User: The target is a tRNA uridine(34) hydroxylase N-terminal domain-containing protein from Archaea.

Target sequence: MWTNISAYKFLDMPEFEELREPLKEFCDSHGIYGTILLSPEGINIFLSAPREKIDIFVDHIKSDERFSDIWVKYSESEDCAFRKMNVRLKKEIISMGDPSVKPHEFTGNHIQPRNSKNG

Starting binder: DDDDEDDIIIIEVLALIQALIERAKKLGKKEAKEIGKELKKILEDLIKKYPNFSAILKIFLREVEEILQ

In silico complex, binder last:
């Protein structure tokens, strides 16, 4: 029996890169599988593990004041959906939080950072 | 790792779907339902393509059903 969670919070996290290794190590040491997306604009968490391990993770993430109110949703399954644990850094979550982006209109309309042009 | 890319693809889609659900909750009822209908179709297709993710995908279907009420 696997307990699955989907959790997220949008917030300013300029220090988001510092979360990668501790989260990866925490999940690996507890046998938790899934993917966590980290960006300067927030976090998305998708994990699968036995319920006991999921509860430990949820307590762990909520002990950080930034995530004490994170919205967590649960389901159960007979099999684990994930084969590994990954924590990925994303440059932006524009497609996730941009009010002008729609699923079918999410094409190559990405906005490049302007610093590459230097003016 | 290359064999992780399928999981990452589905996860990025789920993160987008989560953001669109949050958007829909802030819109007017008709606009929210239009997004919800589209998301339901996408989620049902994803369940067929990724049956091992069905339990996670059903979390999102429940939220979409709230929008469609």
């Amino acid at each position: 029996m696997w307990t699955n969670i989907s959790a997220y919070k949008f917030l300013d996290m300029p220090e988001f890169e510092e979360l990668r290794e501790p989260l990866k190590e925490f999940c690996d040491s507890h046998g938790i599988y899934g993917t966590i997306l980290l960006s300067p604009e927030g976090i998305n968490i998708f994990l699968s593990a036995p319920r006991e391990k999921i509860d430990i993770f949820v307590d762990h993430i909520k002990s950080d004041e930034r995530f004490s109110d994170i919205w967590v949703k649960y389901s159960e399954s007979e099999d684990c959906a994930f084969r590994k644990m990954n924590v990925r850094l994303k440059k932006e979550i524009i497609s996730m939080g941009d009010p002008s982006v729609k699923p079918h209109e999410f094409t190559g309309n990405h906005i490049q950072p302007r610093n590459s042009k230097n003016g | 790792d290359d064999d992780d890319e399928d999981d990452i693809i589905i996860i990025e889609v789920l993160a987008l779907i989560q953001a669109l659900i949050e958007r829909a909750k802030k819109l007017g009822k008709k606009e929210a339902k239009e997004i919800g209908k589209e998301l339901k179709k996408i989620l049902e297709d994803l369940i067929k393509k990724y049956p091992n993710f069905s339990a996670i995908l059903k979390i999102f279907l429940r939220e979409v059903e709230e929008i469609l009420q």

Model: Every structure and binding outcome discussed here is a computed prediction, not a measurement.

User: Briefly: aspartate 7 to glutamate plus aspartate replacing glutamate 12, both in the binder's first helix, and binding?

Model: Predicted to improve it. The longer Glu7 reaches target Thr35 and Phe82, where Asp7 had no steady contact. Asp12 keeps the salt bridge to target Lys90 and adds Arg88. Both edits enter the working design.

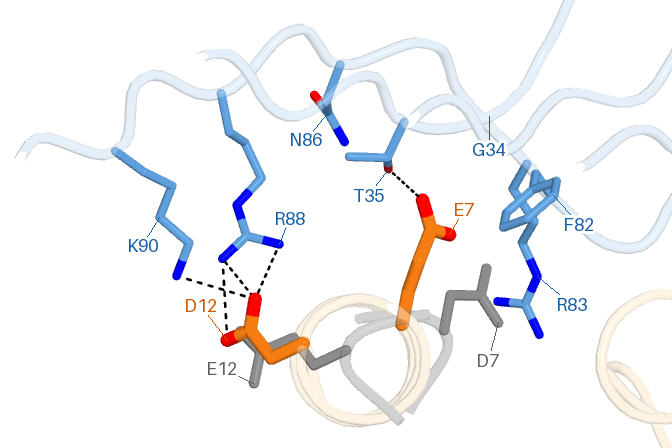
Aspartate 7 to glutamate and glutamate 12 to aspartate near target Thr35, Phe82, Arg88 and Lys90, with old side chains gray, new ones orange and target residues blue. Only one of the repeated predictions is pictured each time, with dashes for its possible hydrogen bonds; the description keeps to bonds found in a majority of the models.

User: How would binding shift with asparagine 52 to serine and alanine 55 to tyrosine?

Model: It would likely weaken, so both are dropped. Loop position 52 still just grazes target Ala81. In helix 3, Tyr55 rests on target Ser77 but loses alanine's backbone hydrogen bond to Ser75, a plausible cost.

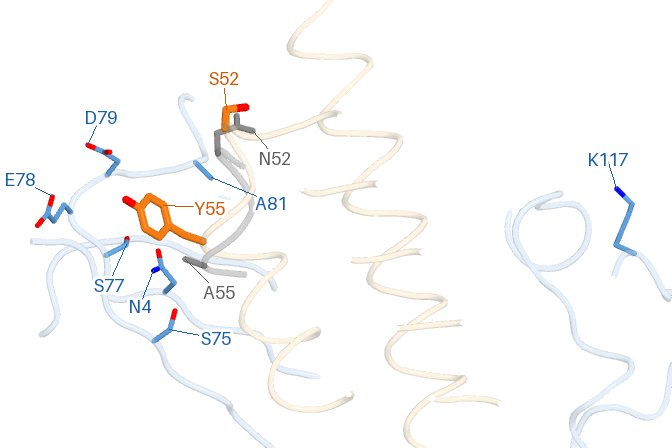
Asparagine 52 to serine and alanine 55 to tyrosine near target Ser75, Ser77 and Ala81.

User: Give me a call on aspartate 6 to tryptophan, isoleucine 8 to methionine and alanine 15 to glycine: keep, cut, or indifferent?

Model: Cut; predicted binding worsens sharply. Trp6 finds no steady partner, Met8 still skims target Arg88, and Gly15 loses a faint touch on target Leu37. Glycine may destabilize helix 1, but the contacts explain little.

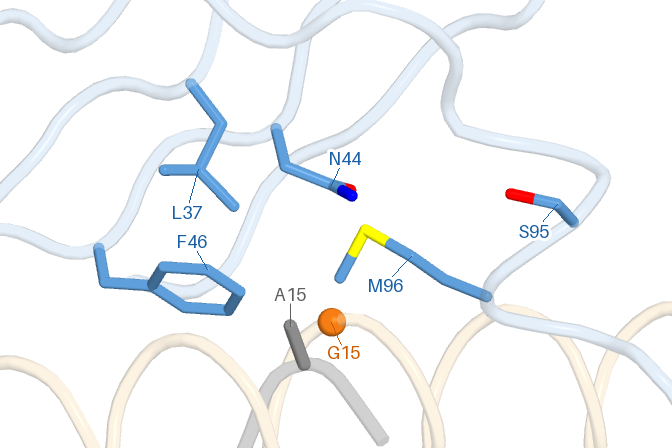
Alanine 15 to glycine near target Leu37, Asn44 and Phe46.

User: Is the variant with glutamate 22 to tyrosine, glutamate 38 to arginine and phenylalanine 60 to leucine predicted to bind more strongly?

Model: Yes, it appears to, and becomes the working design. Tyr22 in helix 1 extends packing from target Tyr8 to Phe10, plausibly suiting that aromatic patch. Arg38 in helix 2 has no steady contact, and Leu60 in helix 3 gives up target Phe46. Binder Gln18 gains hydrogen bonds to target Ser6 and Ala7.

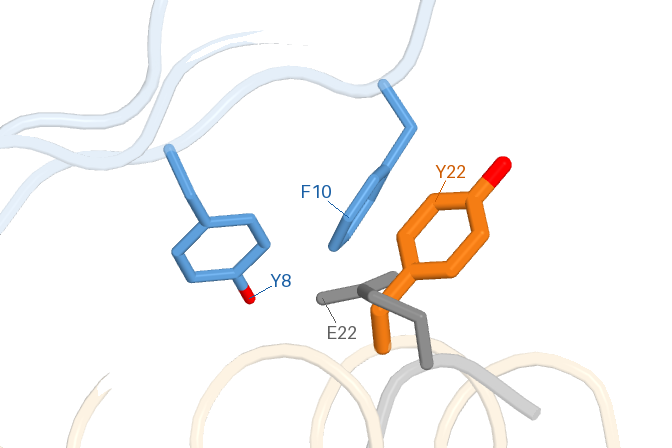
Glutamate 22 to tyrosine near target Tyr8 and Phe10.

User: Is the variant with isoleucine 9 to arginine and leucine 14 to glycine the better binder?

Model: Yes, predicted better, and both carry forward. Position 9 still lacks steady contact. Gly14 largely vacates target Phe46, and binder Leu60 now packs there. Neither edit can be credited alone.

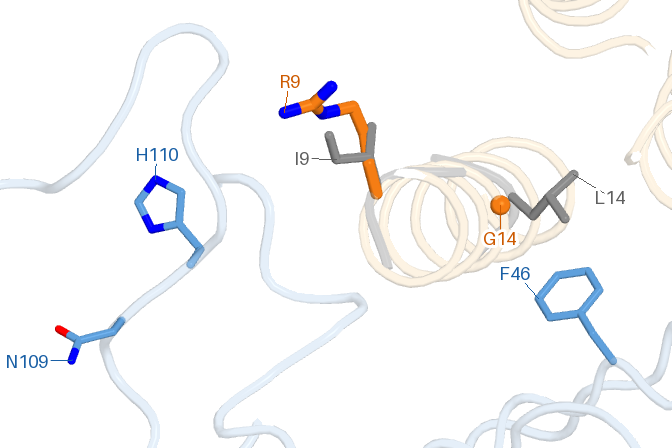
Isoleucine 9 to arginine and leucine 14 to glycine near target Phe46, Asn109 and His110.

User: Briefly: leucine 16 to lysine plus glutamate 63 to aspartate, and binding?

Model: No predicted effect, so neither stays. Lys16 in helix 1 abandons leucine's packing on target Met96 and Ile111. Asp63 in helix 3 trades a hydrogen bond with target Tyr8 for a salt bridge with Lys73.

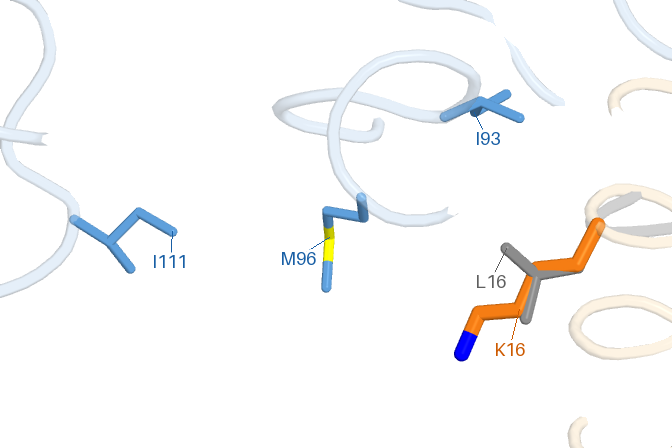
Leucine 16 to lysine near target Ile93, Met96 and Ile111.

User: How would binding shift with leucine 16 to arginine and glutamine 18 to arginine?

Model: It would likely weaken greatly; both are dropped. Arg18 retains glutamine's hydrogen bonds to target Ser6, Ala7 and Asn44, while Arg16 swaps target Ile111 for Phe106. However, the binder shifts, and its Ala15 and Ala19 lose packing, perhaps to accommodate the long side chains.

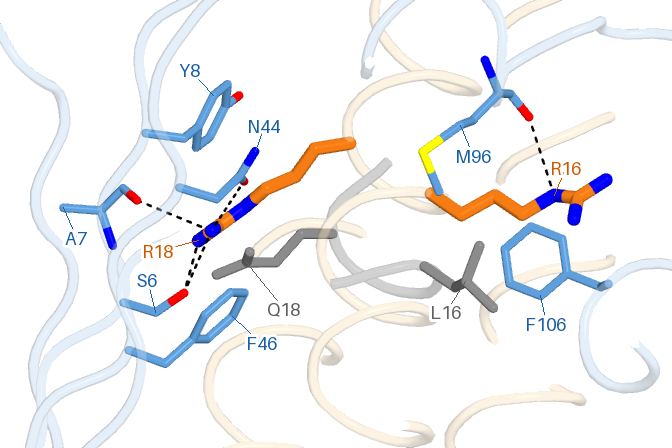
Leucine 16 and glutamine 18 to arginine near target Ser6, Asn44, Met96 and Phe106.

User: Your call on glycine 14 to methionine and arginine 23 to isoleucine?

Model: Indifferent; predicted binding is flat, and neither is kept. Met14 packs on target Phe46 as binder Leu60 leaves it. Ile23, in helix 1, loses arginine's hydrogen bond to the target Met96 backbone and only brushes Ile94.

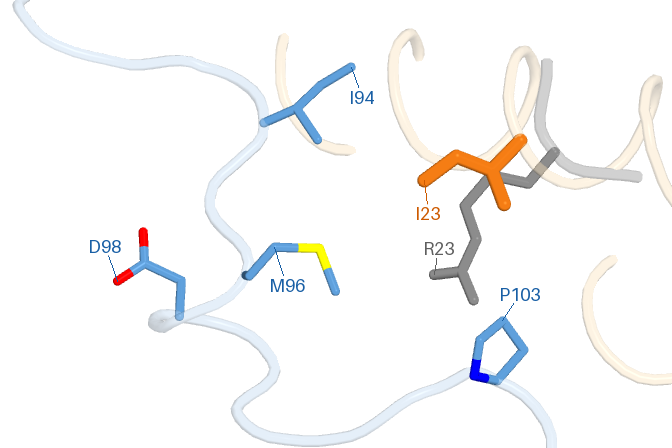
Arginine 23 to isoleucine near target Ile94 and Met96.

User: Does the variant with isoleucine 11 to phenylalanine and phenylalanine 53 to methionine bind more strongly?

Model: No, it is predicted to bind far more weakly and is discarded. Phe11 in helix 1 keeps target Thr35, Phe46 and Phe82 but loses Leu37. Met53 surrenders the loop's packing on target Ala81 and Phe82, which may need an aromatic ring.

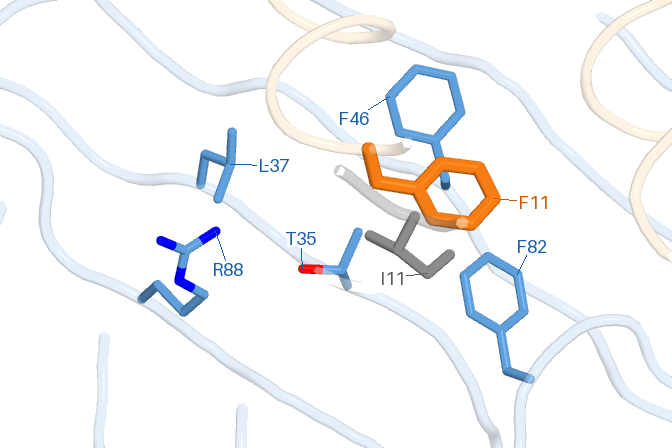
Isoleucine 11 to phenylalanine near target Thr35, Leu37, Phe46 and Phe82.

User: Is the variant with glutamate 7 to arginine, arginine 23 to glutamate and isoleucine 56 to valine the better binder?

Model: No, predicted worse, so none stays. Arg7 leaves target Phe82 and sits near Arg83, where like charges may repel. Glu23 loses target Ile94 and Met96. Val56 in helix 3 preserves packing on target Asn4, Phe46 and Phe82.

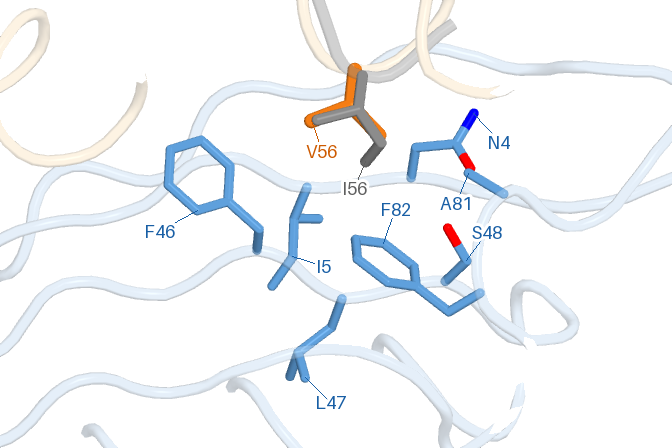
Isoleucine 56 to valine near target Asn4, Phe46 and Phe82.

User: Briefly: isoleucine 8 to arginine, isoleucine 11 to valine and leucine 20 to methionine, and binding?

Model: Predicted to improve it, and these helix 1 edits join the working design. Arg8 packs on target Arg88 despite their like charges, Val11 keeps only target Thr35 and Leu37, and Met20 leaves target Met96. The gain may lie elsewhere: binder Asp4 meets target Lys84, and binder Glu7 hydrogen-bonds to the target Arg83 backbone.

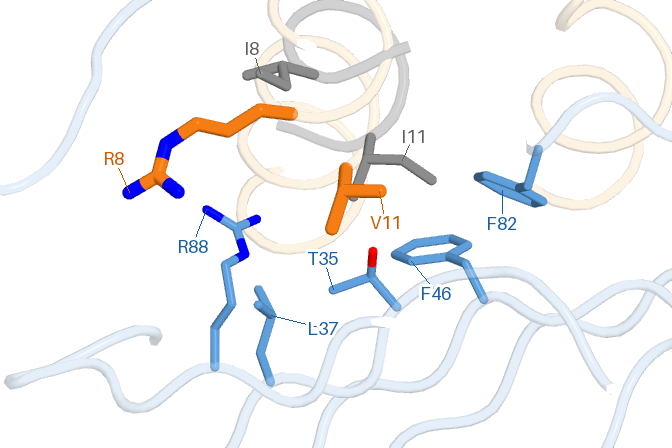
Isoleucine 8 to arginine and isoleucine 11 to valine near target Thr35, Leu37 and Arg88.

User: How would binding shift with phenylalanine 53 to leucine and glutamate 63 to proline?

Model: It would likely weaken greatly; both are dropped. Like methionine, Leu53 loses the packing on target Ala81 and Phe82. Pro63 loses target Tyr8 and Lys73 and may distort helix 3. Either could be responsible.

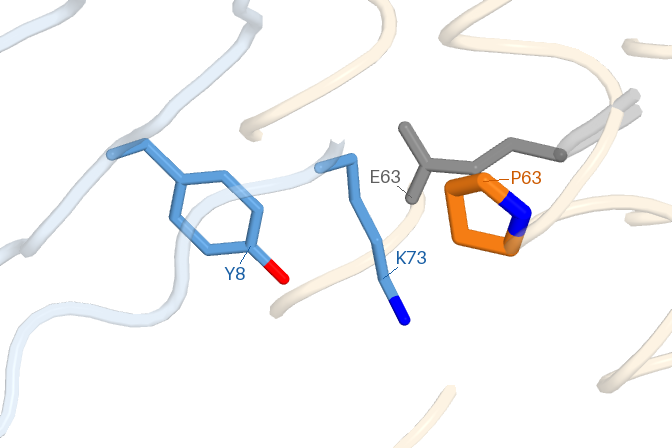
Glutamate 63 to proline near target Tyr8 and Lys73.

User: Keep, cut, or indifferent on glycine 14 to methionine with leucine 16 to tyrosine?

Model: Indifferent; predicted binding is flat, so the working design stands. Met14 again replaces binder Leu60 on target Phe46, and Tyr16 merely grazes target Met96, where leucine packed.

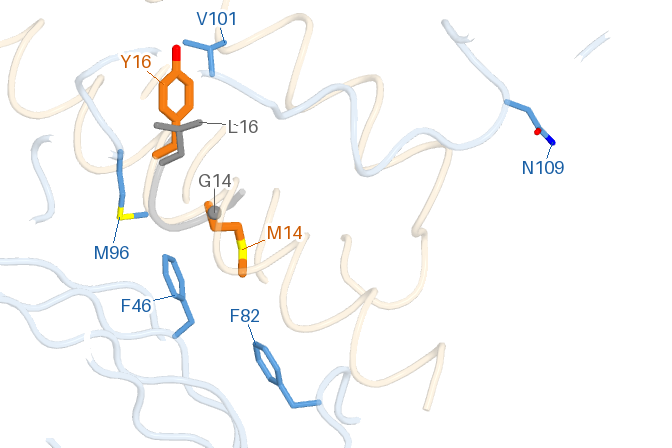
Glycine 14 to methionine and leucine 16 to tyrosine near target Phe46, Met96 and Val101.

User: Is the variant with glutamate 7 to aspartate, aspartate 12 to glutamate and isoleucine 42 to leucine predicted to bind more strongly?

Model: No, it appears to bind more weakly and is discarded. Asp7 loses its hold on target Phe82 and Arg83, and Glu12 loses target Arg88, although Leu42 in helix 2 gains target Pro103. This reverses the first step, suggesting that the acids' lengths matter.

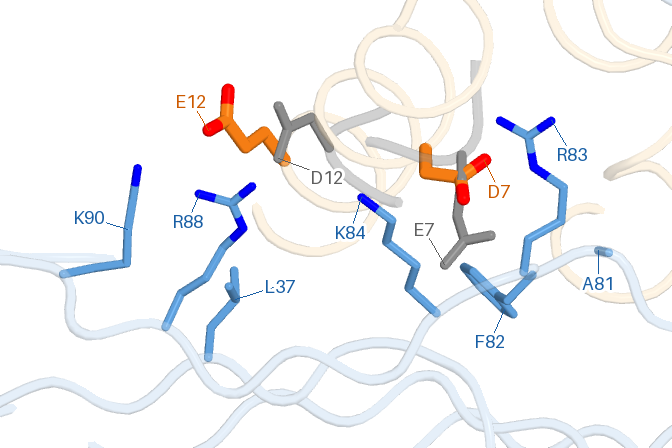
Glutamate 7 to aspartate and aspartate 12 to glutamate near target Phe82, Arg83, Arg88 and Lys90.

User: Is the variant with methionine 20 to glutamine and lysine 41 to arginine the better binder?

Model: No, predicted comparable, and neither is kept. Both positions lack steady contact beforehand; Gln20 only brushes target Asp98, and Arg41 in helix 2 gains nothing.

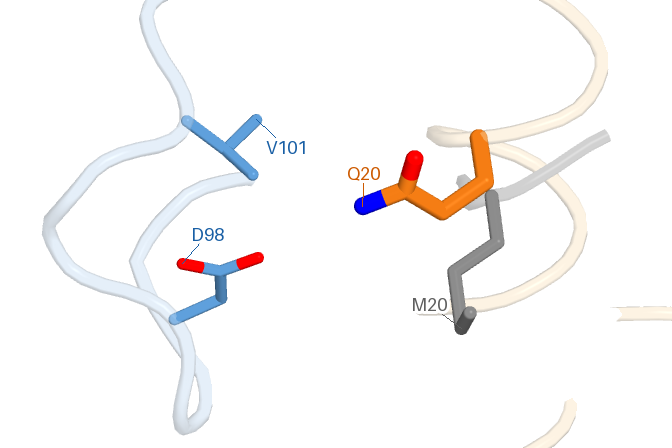
Methionine 20 to glutamine near target Asp98 and Val101.

User: Briefly: leucine 16 to tyrosine plus leucine 27 to serine, and binding?

Model: No predicted effect; neither stays. Tyr16 trades packing on target Met96 for a light touch on Gly97, and loop position 27 remains off the interface.

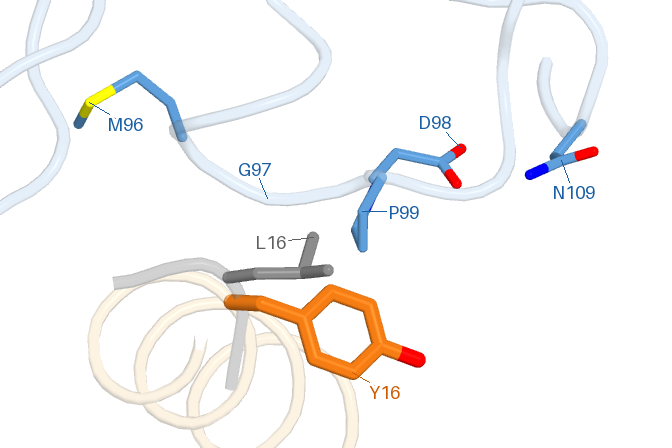
Leucine 16 to tyrosine near target Met96 and Gly97.

User: How would binding shift with glycine 14 to methionine, glycine 28 to proline and lysine 41 to arginine?

Model: It would probably not shift, so none carries forward. Loop residue Pro28 and Arg41 find no steady partner. Met14 once more takes target Phe46 from binder Leu60, apparently an even exchange.

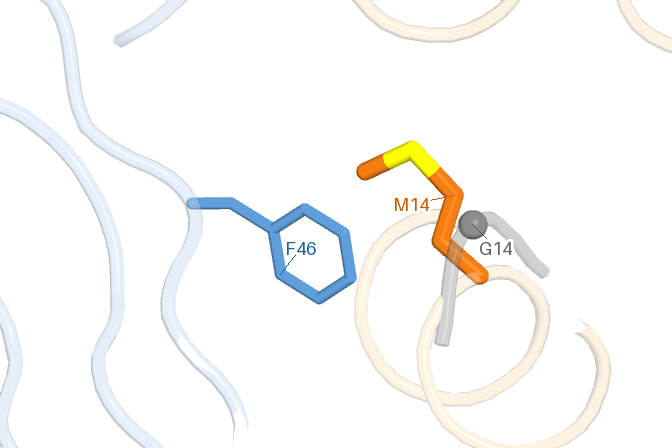
Glycine 14 to methionine near target Phe46.

User: Your call on alanine 19 to valine and arginine 23 to isoleucine?

Model: Indifferent; predicted binding is flat, and neither is kept. Val19 in helix 1 adds target Ile94 to alanine's contacts with Phe10 and Ile93, while Ile23 loses arginine's packing and hydrogen bond there. The changes may cancel.

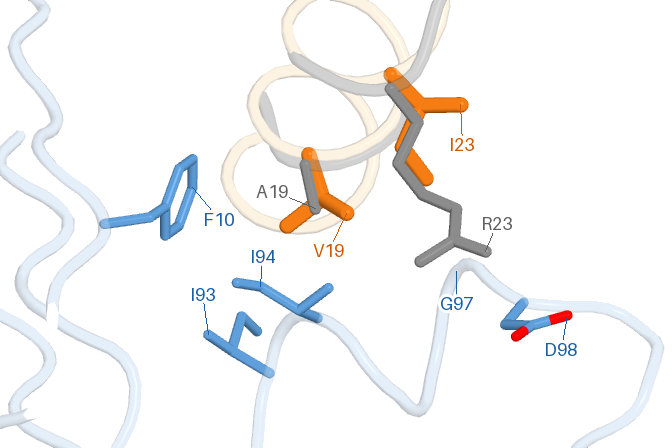
Alanine 19 to valine and arginine 23 to isoleucine near target Phe10, Ile93 and Ile94.

User: Which design is best overall?

Model: The working design from the step introducing Arg8, Val11 and Met20, predicted to bind far better than the start.

Final binder: DDDDEDERRIVDVGALIQAMIYRAKKLGKKEAKEIGKRLKKILEDLIKKYPNFSAILKILLREVEEILQ

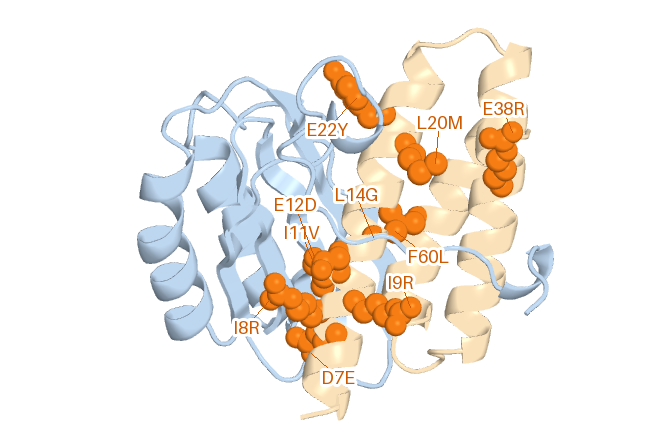
The final complex, with the target pale blue, the binder pale orange and side chains that differ from the start as orange spheres.

User: What does this target want from a binder?

Model: The predictions favor acids early in helix 1: binder Asp3 and Asp4 facing target Arg83 and Lys84, a long Glu7 reaching target Phe82, and a short Asp12 bridging target Arg88 and Lys90. Further along, they favor a compact Val11 on target Thr35 and Leu37, Gln18 hydrogen-bonding to target Ser6 and Asn44, and an aromatic Tyr22 on target Phe10.

Binder Phe53, Ile56 and Leu60 supply hydrophobic cover for target Phe82 and Phe46. A small Ala55 appears to suit the backbone bond to target Ser75, and an acid at 63 suits target Lys73. Binder positions 14, 20 and 41 look tolerant.

Most edits came in groups, so individual blame is uncertain, but the predictions argue against replacing the binder's Phe53, and against arginine at 7, phenylalanine at 11, glycine at 15, paired arginines at 16 and 18, tyrosine at 55 and proline at 63.